The binder, a nanobody, covered a patch of S-adenosylmethionine decarboxylase from Hyphomicrobiales made up mainly of one helix and the loop and strand that follow it. The structures were predicted, and the effect of each edit was inferred from those models rather than measured.

Target sequence: MKFVNEGEFRVRQLFVDAYGCNMDLSDVDKIAAVAERGILSVGAQIRNRATEYFQPHGATIVYILAESHVIITTWPEYKYAAIDVLLCNLSMDPRRVSEEVIKLLSPSDINEQLIDRLIYTEGQNLESSQKMFEGAAE

Starting nanobody: QVQLQESGGGLVQAGGSLRLSCAASGYSFSTDSVGWYRQAPGKEREFVAAIGSDDGTDYADSVKGRFTISRDNAKNTVYLQMNSLKPEDTAVYYCAAVKTYPEFGQYWGQGTQVTVSS

Predicted complex (target, then binder):
């Protein structure tokens, strides 16, 4: 029997907006080093990295993990960065990944949103799914 | 062929110290994130410490203040200094290196046993 945490499977996703970042947001290597350390510290396995550099400024760094991802996108001209942390194991705290990156970015203000995403509930069927969906929409 | 080799494990009395080494051959990990992990019998492998390419460090709460990770790029080696050892630190310790740019690479050592007697 595959592990299912108490009859359901959830993933956790953290969205961070970092405003007024007081570092050189073009320093992609420095941002990557800190993000990678955070990913390793939660026990997540990195499977690949893709980086796209924007002209004239900014980049997106995408970490592909086992069944999850971490994404960091920078707009240096606005002193803004976005951090996305999706982890597939509830024992993994996405804030451990984002915390060190936020310290590096040195923002004047942040906005955070943590979302639990319910993928599966044991015994779920069409009728139960419809009730769950209607409740969540509120 | 890339190989990581852990060394420095052994038997030590509680309260004692050990220094583990992780040396790479056929591969330079001076720009990699390198981590130490441990696995006790019947338990899942757990994070212990990591050092990034920028030499920033992170630790599991259970070892913070007692363990120190460091890197010597001239020797292509990462160290884990383990002080104030406790019986619950008994495990096989593994190092792992991850290179994410420009090309992805991930490597694990075979492990070194650490046994802390009470």
């Amino acid at each position: 029997m595959k592990f299912v945490n108490e009859g359901e499977f959830r993933v956790r996703q953290l969205f961070v907006d970092a405003y007024g970042c007081n570092m050189d947001l073009s320093d992609v290597d420095k941002i990557a080093a800190v993000a990678e350390r955070g990913i390793l510290s939660v026990g997540a396995q990195i499977r690949n990295r893709a980086t796209e550099y924007f002209q004239p400024h900014g980049a997106t760094i995408v970490y592909i993990l086992a069944e999850s991802h971490v994404i960091i996108t920078t707009w240096p001209e606005y002193k803004y960065a976005a951090i996305d942390v999706l982890l597939c194991n509830l024992s993994m705290d996405p804030r451990r990944v984002s915390e060190e990156v936020i310290k590096l970015l040195s923002p004047s203000d942040i906005n955070e949103q943590l979302i639990d995403r319910l993928i599966y509930t044991e015994g779920q069927n069409l009728e139960s799914s419809q009730k769950m969906f209607e409740g969540a929409a509120e | 062929q890339v190989q990581l080799q852990e060394s420095g494990g052994g038997l030590v009395q509680a309260g004692g110290s050990l220094r583990l080494s992780c040396a790479a051959s056929g591969y330079s990990f001076s720009t990699d994130s390198v981590g130490w992990y441990r696995q006790a019998p019947g338990k899942e492998r757990e994070f212990v410490a990591a050092i990034g390419s920028d030499d920033g460090t992170d630790y599991a709460d259970s070892v913070k203040g007692r363990f120190t990770i460091s890197r010597d790029n001239a020797k292509n080696t990462v160290y884990l200094q383990m002080n104030s050892l406790k019986p619950e630190d008994t495990a096989v310790y593994y190092c792992a290196a991850v290179k994410t740019y420009p090309e992805f690479g991930q490597y694990w050592g075979q492990g070194t046993q650490v046994t802390v007697s009470s």

Residues are numbered sequentially along each chain, not by an antibody scheme. The target's helix presented Ala33, Glu36, Arg37, Leu40 and Ser41, followed by Gln45 and Ile46 in the loop and Arg47 to Arg49 in the strand. Each mutant was made from, and compared with, the best design so far, called the working design.

## Gly56 to Asp

Binder Gly56, in CDR2, made a backbone hydrogen bond to target Arg37 and was changed to Asp. Here the edit sharply lowered predicted binding. The mutant could not be placed reliably on the target. Although Asp could in principle pair with Arg, the loop may have needed glycine's small size or backbone freedom.

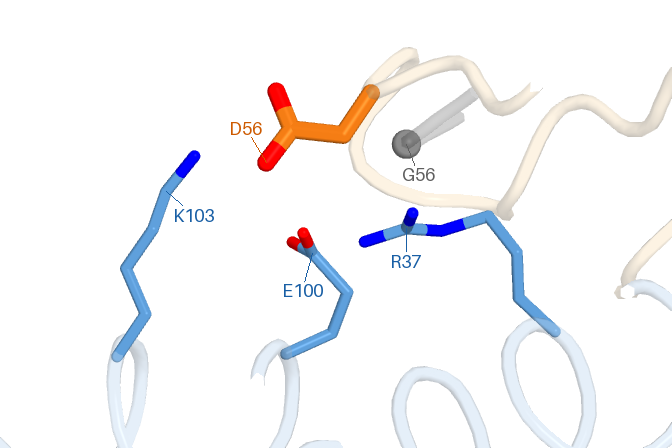
Gly56 to Asp near target Arg37, Glu100 and Lys103, with the old side chain gray, the new one orange and target residues blue. Throughout, dashed lines are the polar contacts of just the one model drawn; the text goes by what most predictions agree on, which may be fewer bonds.

## Asp54 to Tyr

Asp54, also in CDR2, rested against target Ala33 and was replaced by Tyr. The binder was predicted to end up binding far worse. No dependable pose emerged, possibly because the site suited only a short side chain.

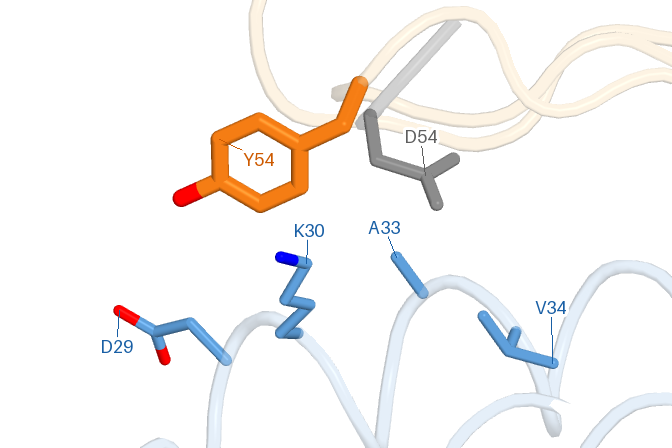
Asp54 to Tyr, laid onto the earlier pose, near target Lys30, Ala33 and Val34.

## Ala50 to Gln

Ala50 of CDR2, which only grazed target Arg37, became Gln. Predicted affinity was much lower than for the working design. The binding arrangement became uncertain, suggesting that a longer, polar side chain fitted poorly against the helix.

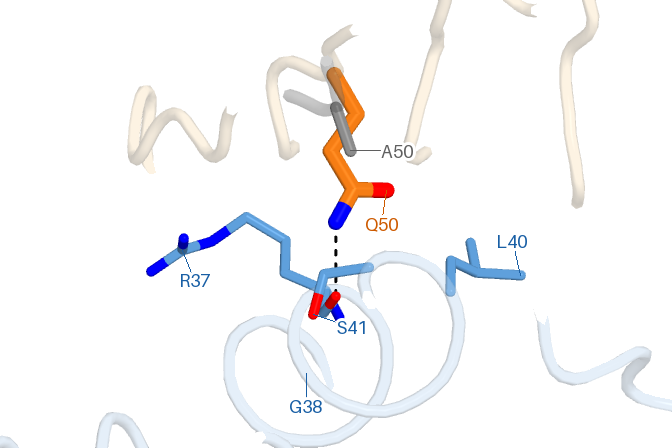
Ala50 to Gln near target Arg37, Leu40 and Ser41.

## Phe104 to Leu

Phe104 in CDR3 lay against target Ile46, Arg47 and Asn48 and was changed to Leu. This mutant was expected to bind far less tightly, and it had no well-defined pose. Leu kept the hydrophobic character but probably could not cover the strand as the broad, flat ring had.

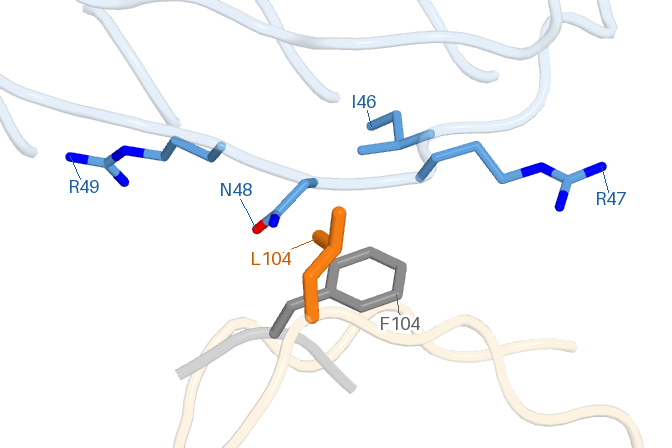
Phe104 to Leu, laid onto the earlier pose, near target Ile46, Arg47, Asn48 and Arg49.

## Tyr101 to Thr

Tyr101 in CDR3, which leaned on target Arg49, was replaced by Thr. Here the edit raised predicted binding, and the mutant became the working design.

Thr101 itself made no lasting contact, and binder Thr100 lost its hydrogen bond to target Glu36 and its packing with Glu36 and Ile46. However, binder Ala50 and Val98 now packed against target Leu40, and framework Tyr37 hydrogen-bonded to that residue's backbone. Removing the ring may have let the nanobody settle around Leu40, burying more of this hydrophobic side chain.

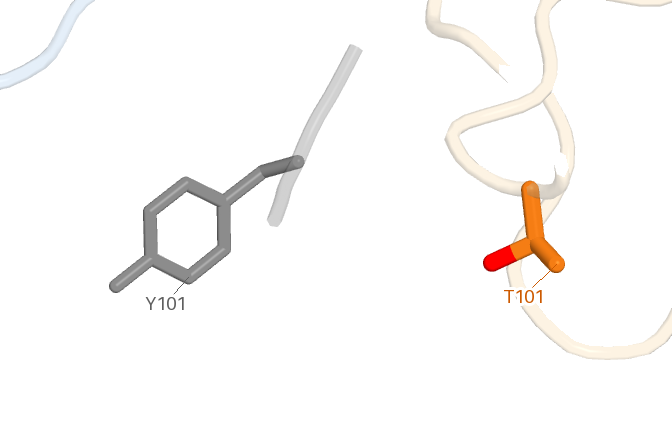
Tyr101 to Thr, with the old binder laid onto the new pose and no target residue close enough to draw.

## Ser28 to Thr

Ser28 in CDR1 had no regular contact with the target and was changed to Thr. In the model, the binder ended up binding about as well as before, and the edit was not kept. Thr28 also stayed off the interface, where an extra methyl group presumably mattered little.

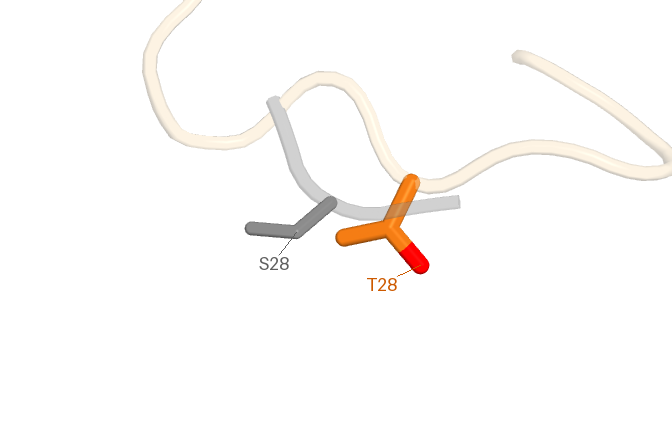
Ser28 to Thr, with no target residue close enough to draw.

## Gly105 to Pro

Gly105 in CDR3, which brushed target Ile46 and Arg47, became Pro. Computed affinity fell far below that of the working design, and no reliable pose was found. Pro restricts the backbone and adds bulk, either of which could have disturbed the loop beside binder Phe104.

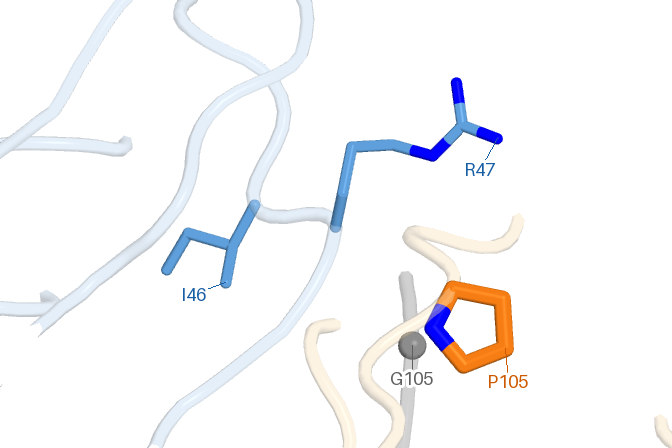
Gly105 to Pro near target Ile46 and Arg47.

## Gln106 to Met

Gln106 in CDR3 made only glancing contact with target Leu40, Ala44, Gln45 and Ile46 and was replaced by Met. This mutant was predicted to bind more tightly and became the working design, retaining Thr101.

Met106 packed against Leu40, Gln45 and Ile46, and its backbone hydrogen-bonded to the backbone of Ile46. A flexible, nonpolar side chain probably suited the Leu40 and Ile46 surface better than an amide, and may have drawn the two main chains together.

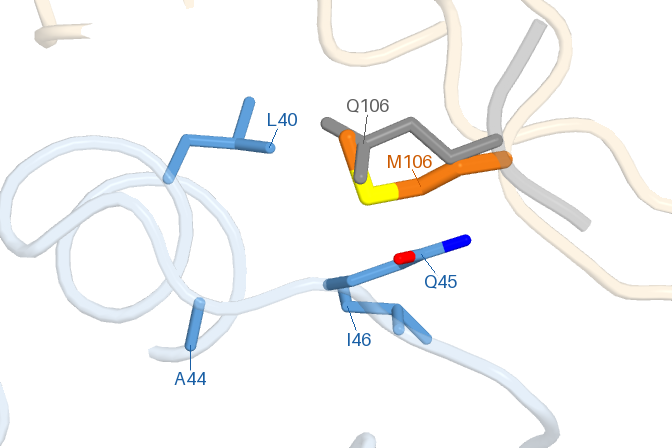
Gln106 to Met near target Leu40, Ala44, Gln45 and Ile46.

## Ser33 to Glu

Binder Ser33, in CDR1, sat against target Glu36 and was changed to Glu. Here the edit greatly weakened predicted binding. The mutant had no trustworthy pose. A longer side chain may have crowded the helix, with repulsion from Glu36 adding to the cost.

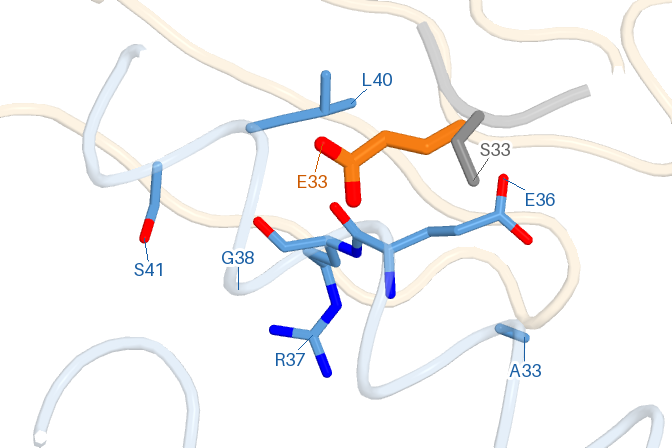
Ser33 to Glu, laid onto the earlier pose, near target Ala33, Glu36, Arg37 and Leu40.

## Val98 to Phe

Val98 in CDR3, in contact with target Glu36, Leu40 and Ile46, was replaced by Phe. The binder was predicted to end up binding much worse. Phe98 still touched Glu36 and Ile46 but no longer packed against Leu40, so the ring was probably too large for the space that Val had filled.

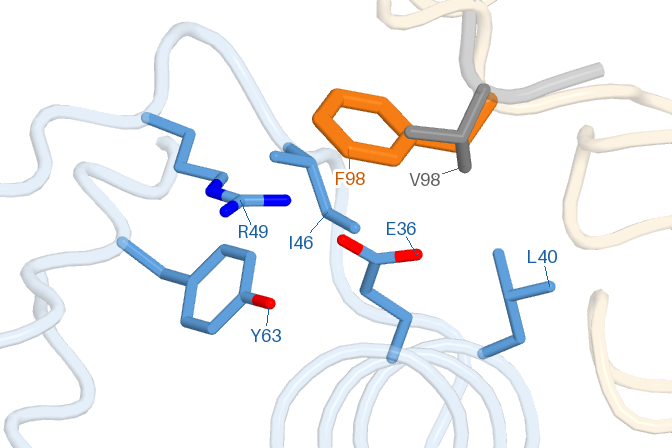
Val98 to Phe near target Glu36, Leu40, Ile46 and Arg49.

## Ala50 to Asp

Ala50, which by now packed against target Leu40, became Asp. Predicted affinity was far lower than for the working design, and the pose was unresolved. As with Gln, a larger polar group seemed ill-suited to this position, and nearby target Arg37 apparently did not offset the cost of a charge beside Leu40.

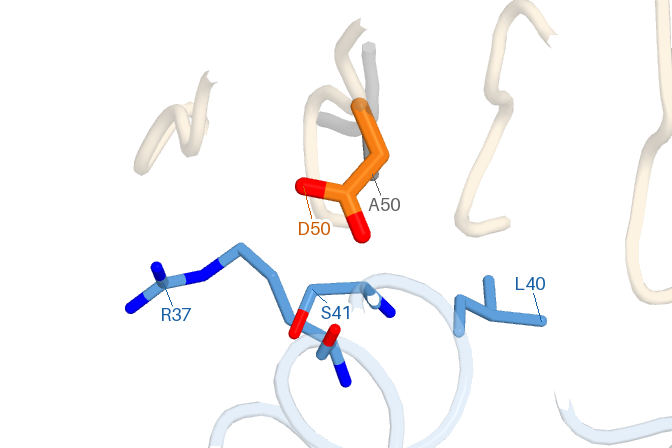
Ala50 to Asp near target Arg37, Leu40 and Ser41.

## Gly105 to Tyr

Gly105, still lightly touching target Ile46 and Arg47, was changed to Tyr. This mutant was expected to bind much less tightly. Tyr105 found no persistent contact, although binder Phe104 gained one with Arg47. Like Pro, Tyr may have distorted a loop that depended on glycine.

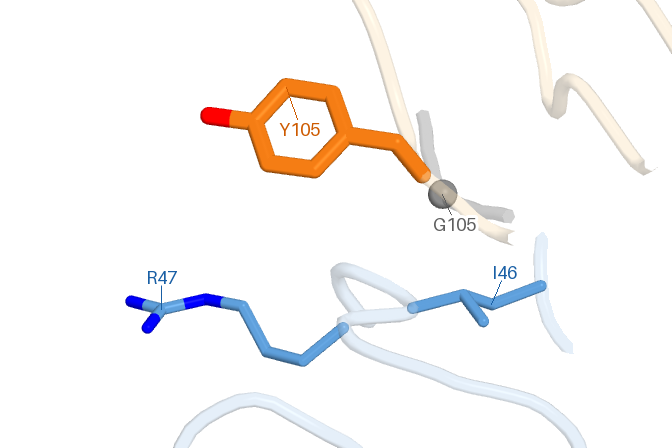
Gly105 to Tyr near target Ile46 and Arg47.

## Val98 to Tyr

Val98, packed among target Glu36, Leu40 and Ile46, was replaced by Tyr. Here the edit lowered predicted binding steeply. No convincing pose remained. Together with the Phe mutant, this suggested too little room for an aromatic ring, with or without a hydroxyl.

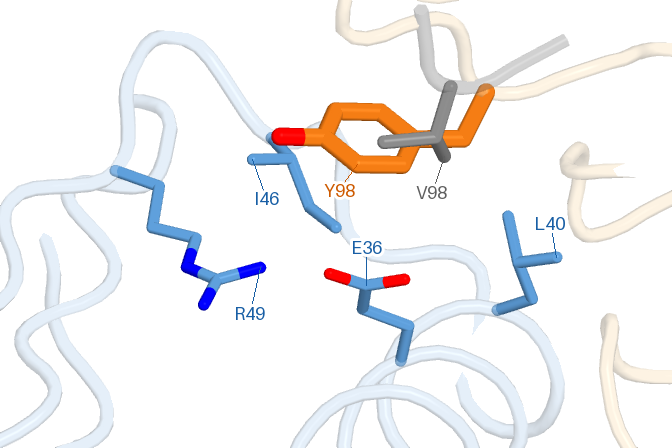
Val98 to Tyr near target Glu36, Leu40, Ile46 and Arg49.

## Ser33 to Arg

Binder Ser33, against target Glu36, was changed to Arg. In the model, the binder ended up binding worse. It adopted a different pose, in which Arg33 touched target Lys103 and Leu104 instead of pairing with Glu36. Since side chains of both charges were disfavored, length was the likelier shared problem.

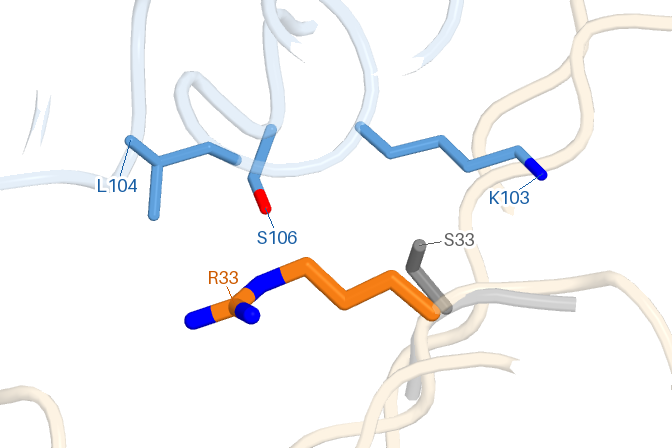
Ser33 to Arg near target Lys103, Leu104 and Ser106, with the old binder laid onto the new pose.

## Gly105 to Ser

Gly105, at the edge of target Ile46 and Arg47, became Ser. Computed affinity was far below that of the working design. Ser105 held no contact of its own. Elsewhere, binder Asp54 gained a salt bridge with target Arg37, and the backbone of binder Tyr59 a hydrogen bond to target Arg96, but these did not compensate. That even Ser was so costly pointed to a need for glycine's flexibility or its lack of a side chain.

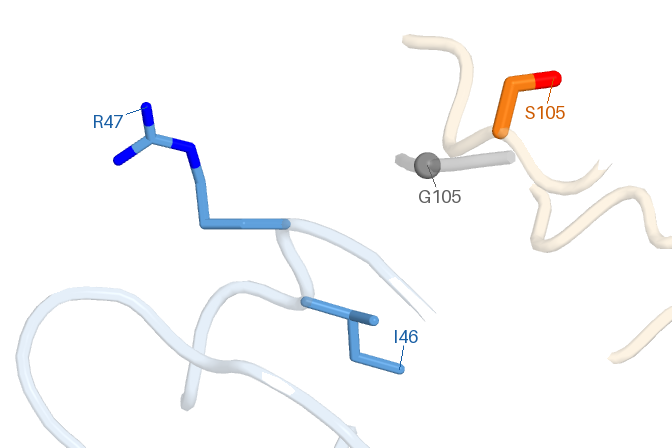
Gly105 to Ser near target Ile46 and Arg47.

## Thr31 to Arg

Thr31 in CDR1, which had no consistent target contact, was replaced by Arg. This mutant was predicted to bind about as tightly as the working design and was not carried forward. Arg31 found no partner either, which probably explained why the added charge was tolerated.

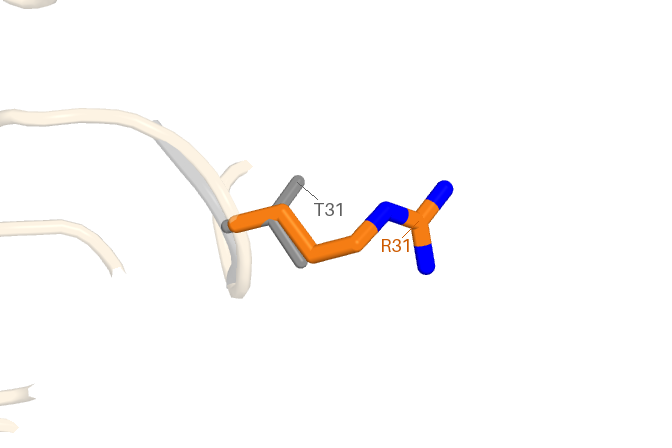
Thr31 to Arg, with no target residue close enough to draw.

## Asp54 to Glu

Asp54, resting against target Ala33, was changed to Glu. Here the edit cut predicted binding sharply. Glu54 made no stable contact with the target. Because the charge was unchanged and Tyr had also been disfavored, the short reach of Asp seemed important, although the single contact with Ala33 did not explain so large an effect.

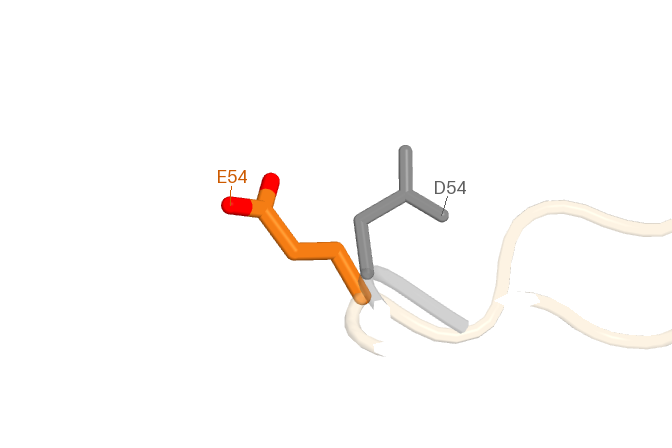
Asp54 to Glu, with the old binder laid onto the new pose and no target residue close enough to draw.

## The final design and the target's preferences

The best design carried two edits, Tyr101 to Thr and Gln106 to Met. It was predicted to bind far better than the starting nanobody, with moderate confidence in the modelled interface.

Final nanobody: QVQLQESGGGLVQAGGSLRLSCAASGYSFSTDSVGWYRQAPGKEREFVAAIGSDDGTDYADSVKGRFTISRDNAKNTVYLQMNSLKPEDTAVYYCAAVKTTPEFGMYWGQGTQVTVSS

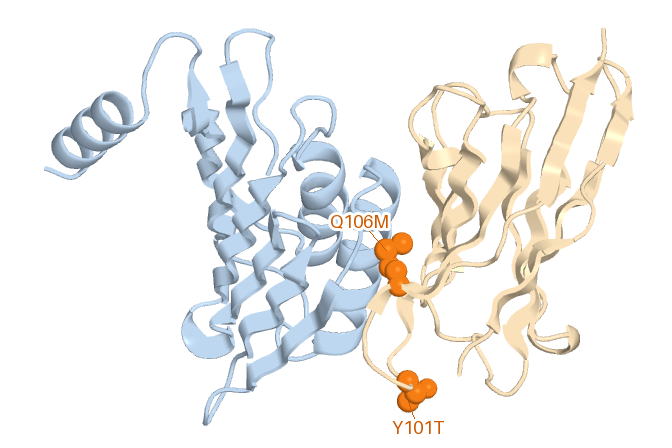
The final complex, with the target pale blue, the binder pale orange and the side chains that differ from the start as orange spheres.

The predictions favored an interface built around target Leu40 and Ile46. On the binder, this meant small nonpolar side chains at Ala50 and Val98, a flexible hydrophobic one at Met106 with its backbone bonded to Ile46, and an aromatic ring at Phe104 across target Ile46, Asn48 and Arg49. Framework Tyr37 and Phe47 also met Leu40, while binder Thr57 and Asp58 engaged target Arg37, though none of these four was varied.

Along the helix, the models preferred short side chains at binder Ser33 and Asp54. They also favored glycine at positions 56 and 105, and Thr over Tyr at 101, while the edits at 28 and 31 made little difference. They argued against aromatic rings at 54 and 98, larger polar groups at 50, Leu at 104, and long charged residues at 33, even one complementary to target Glu36.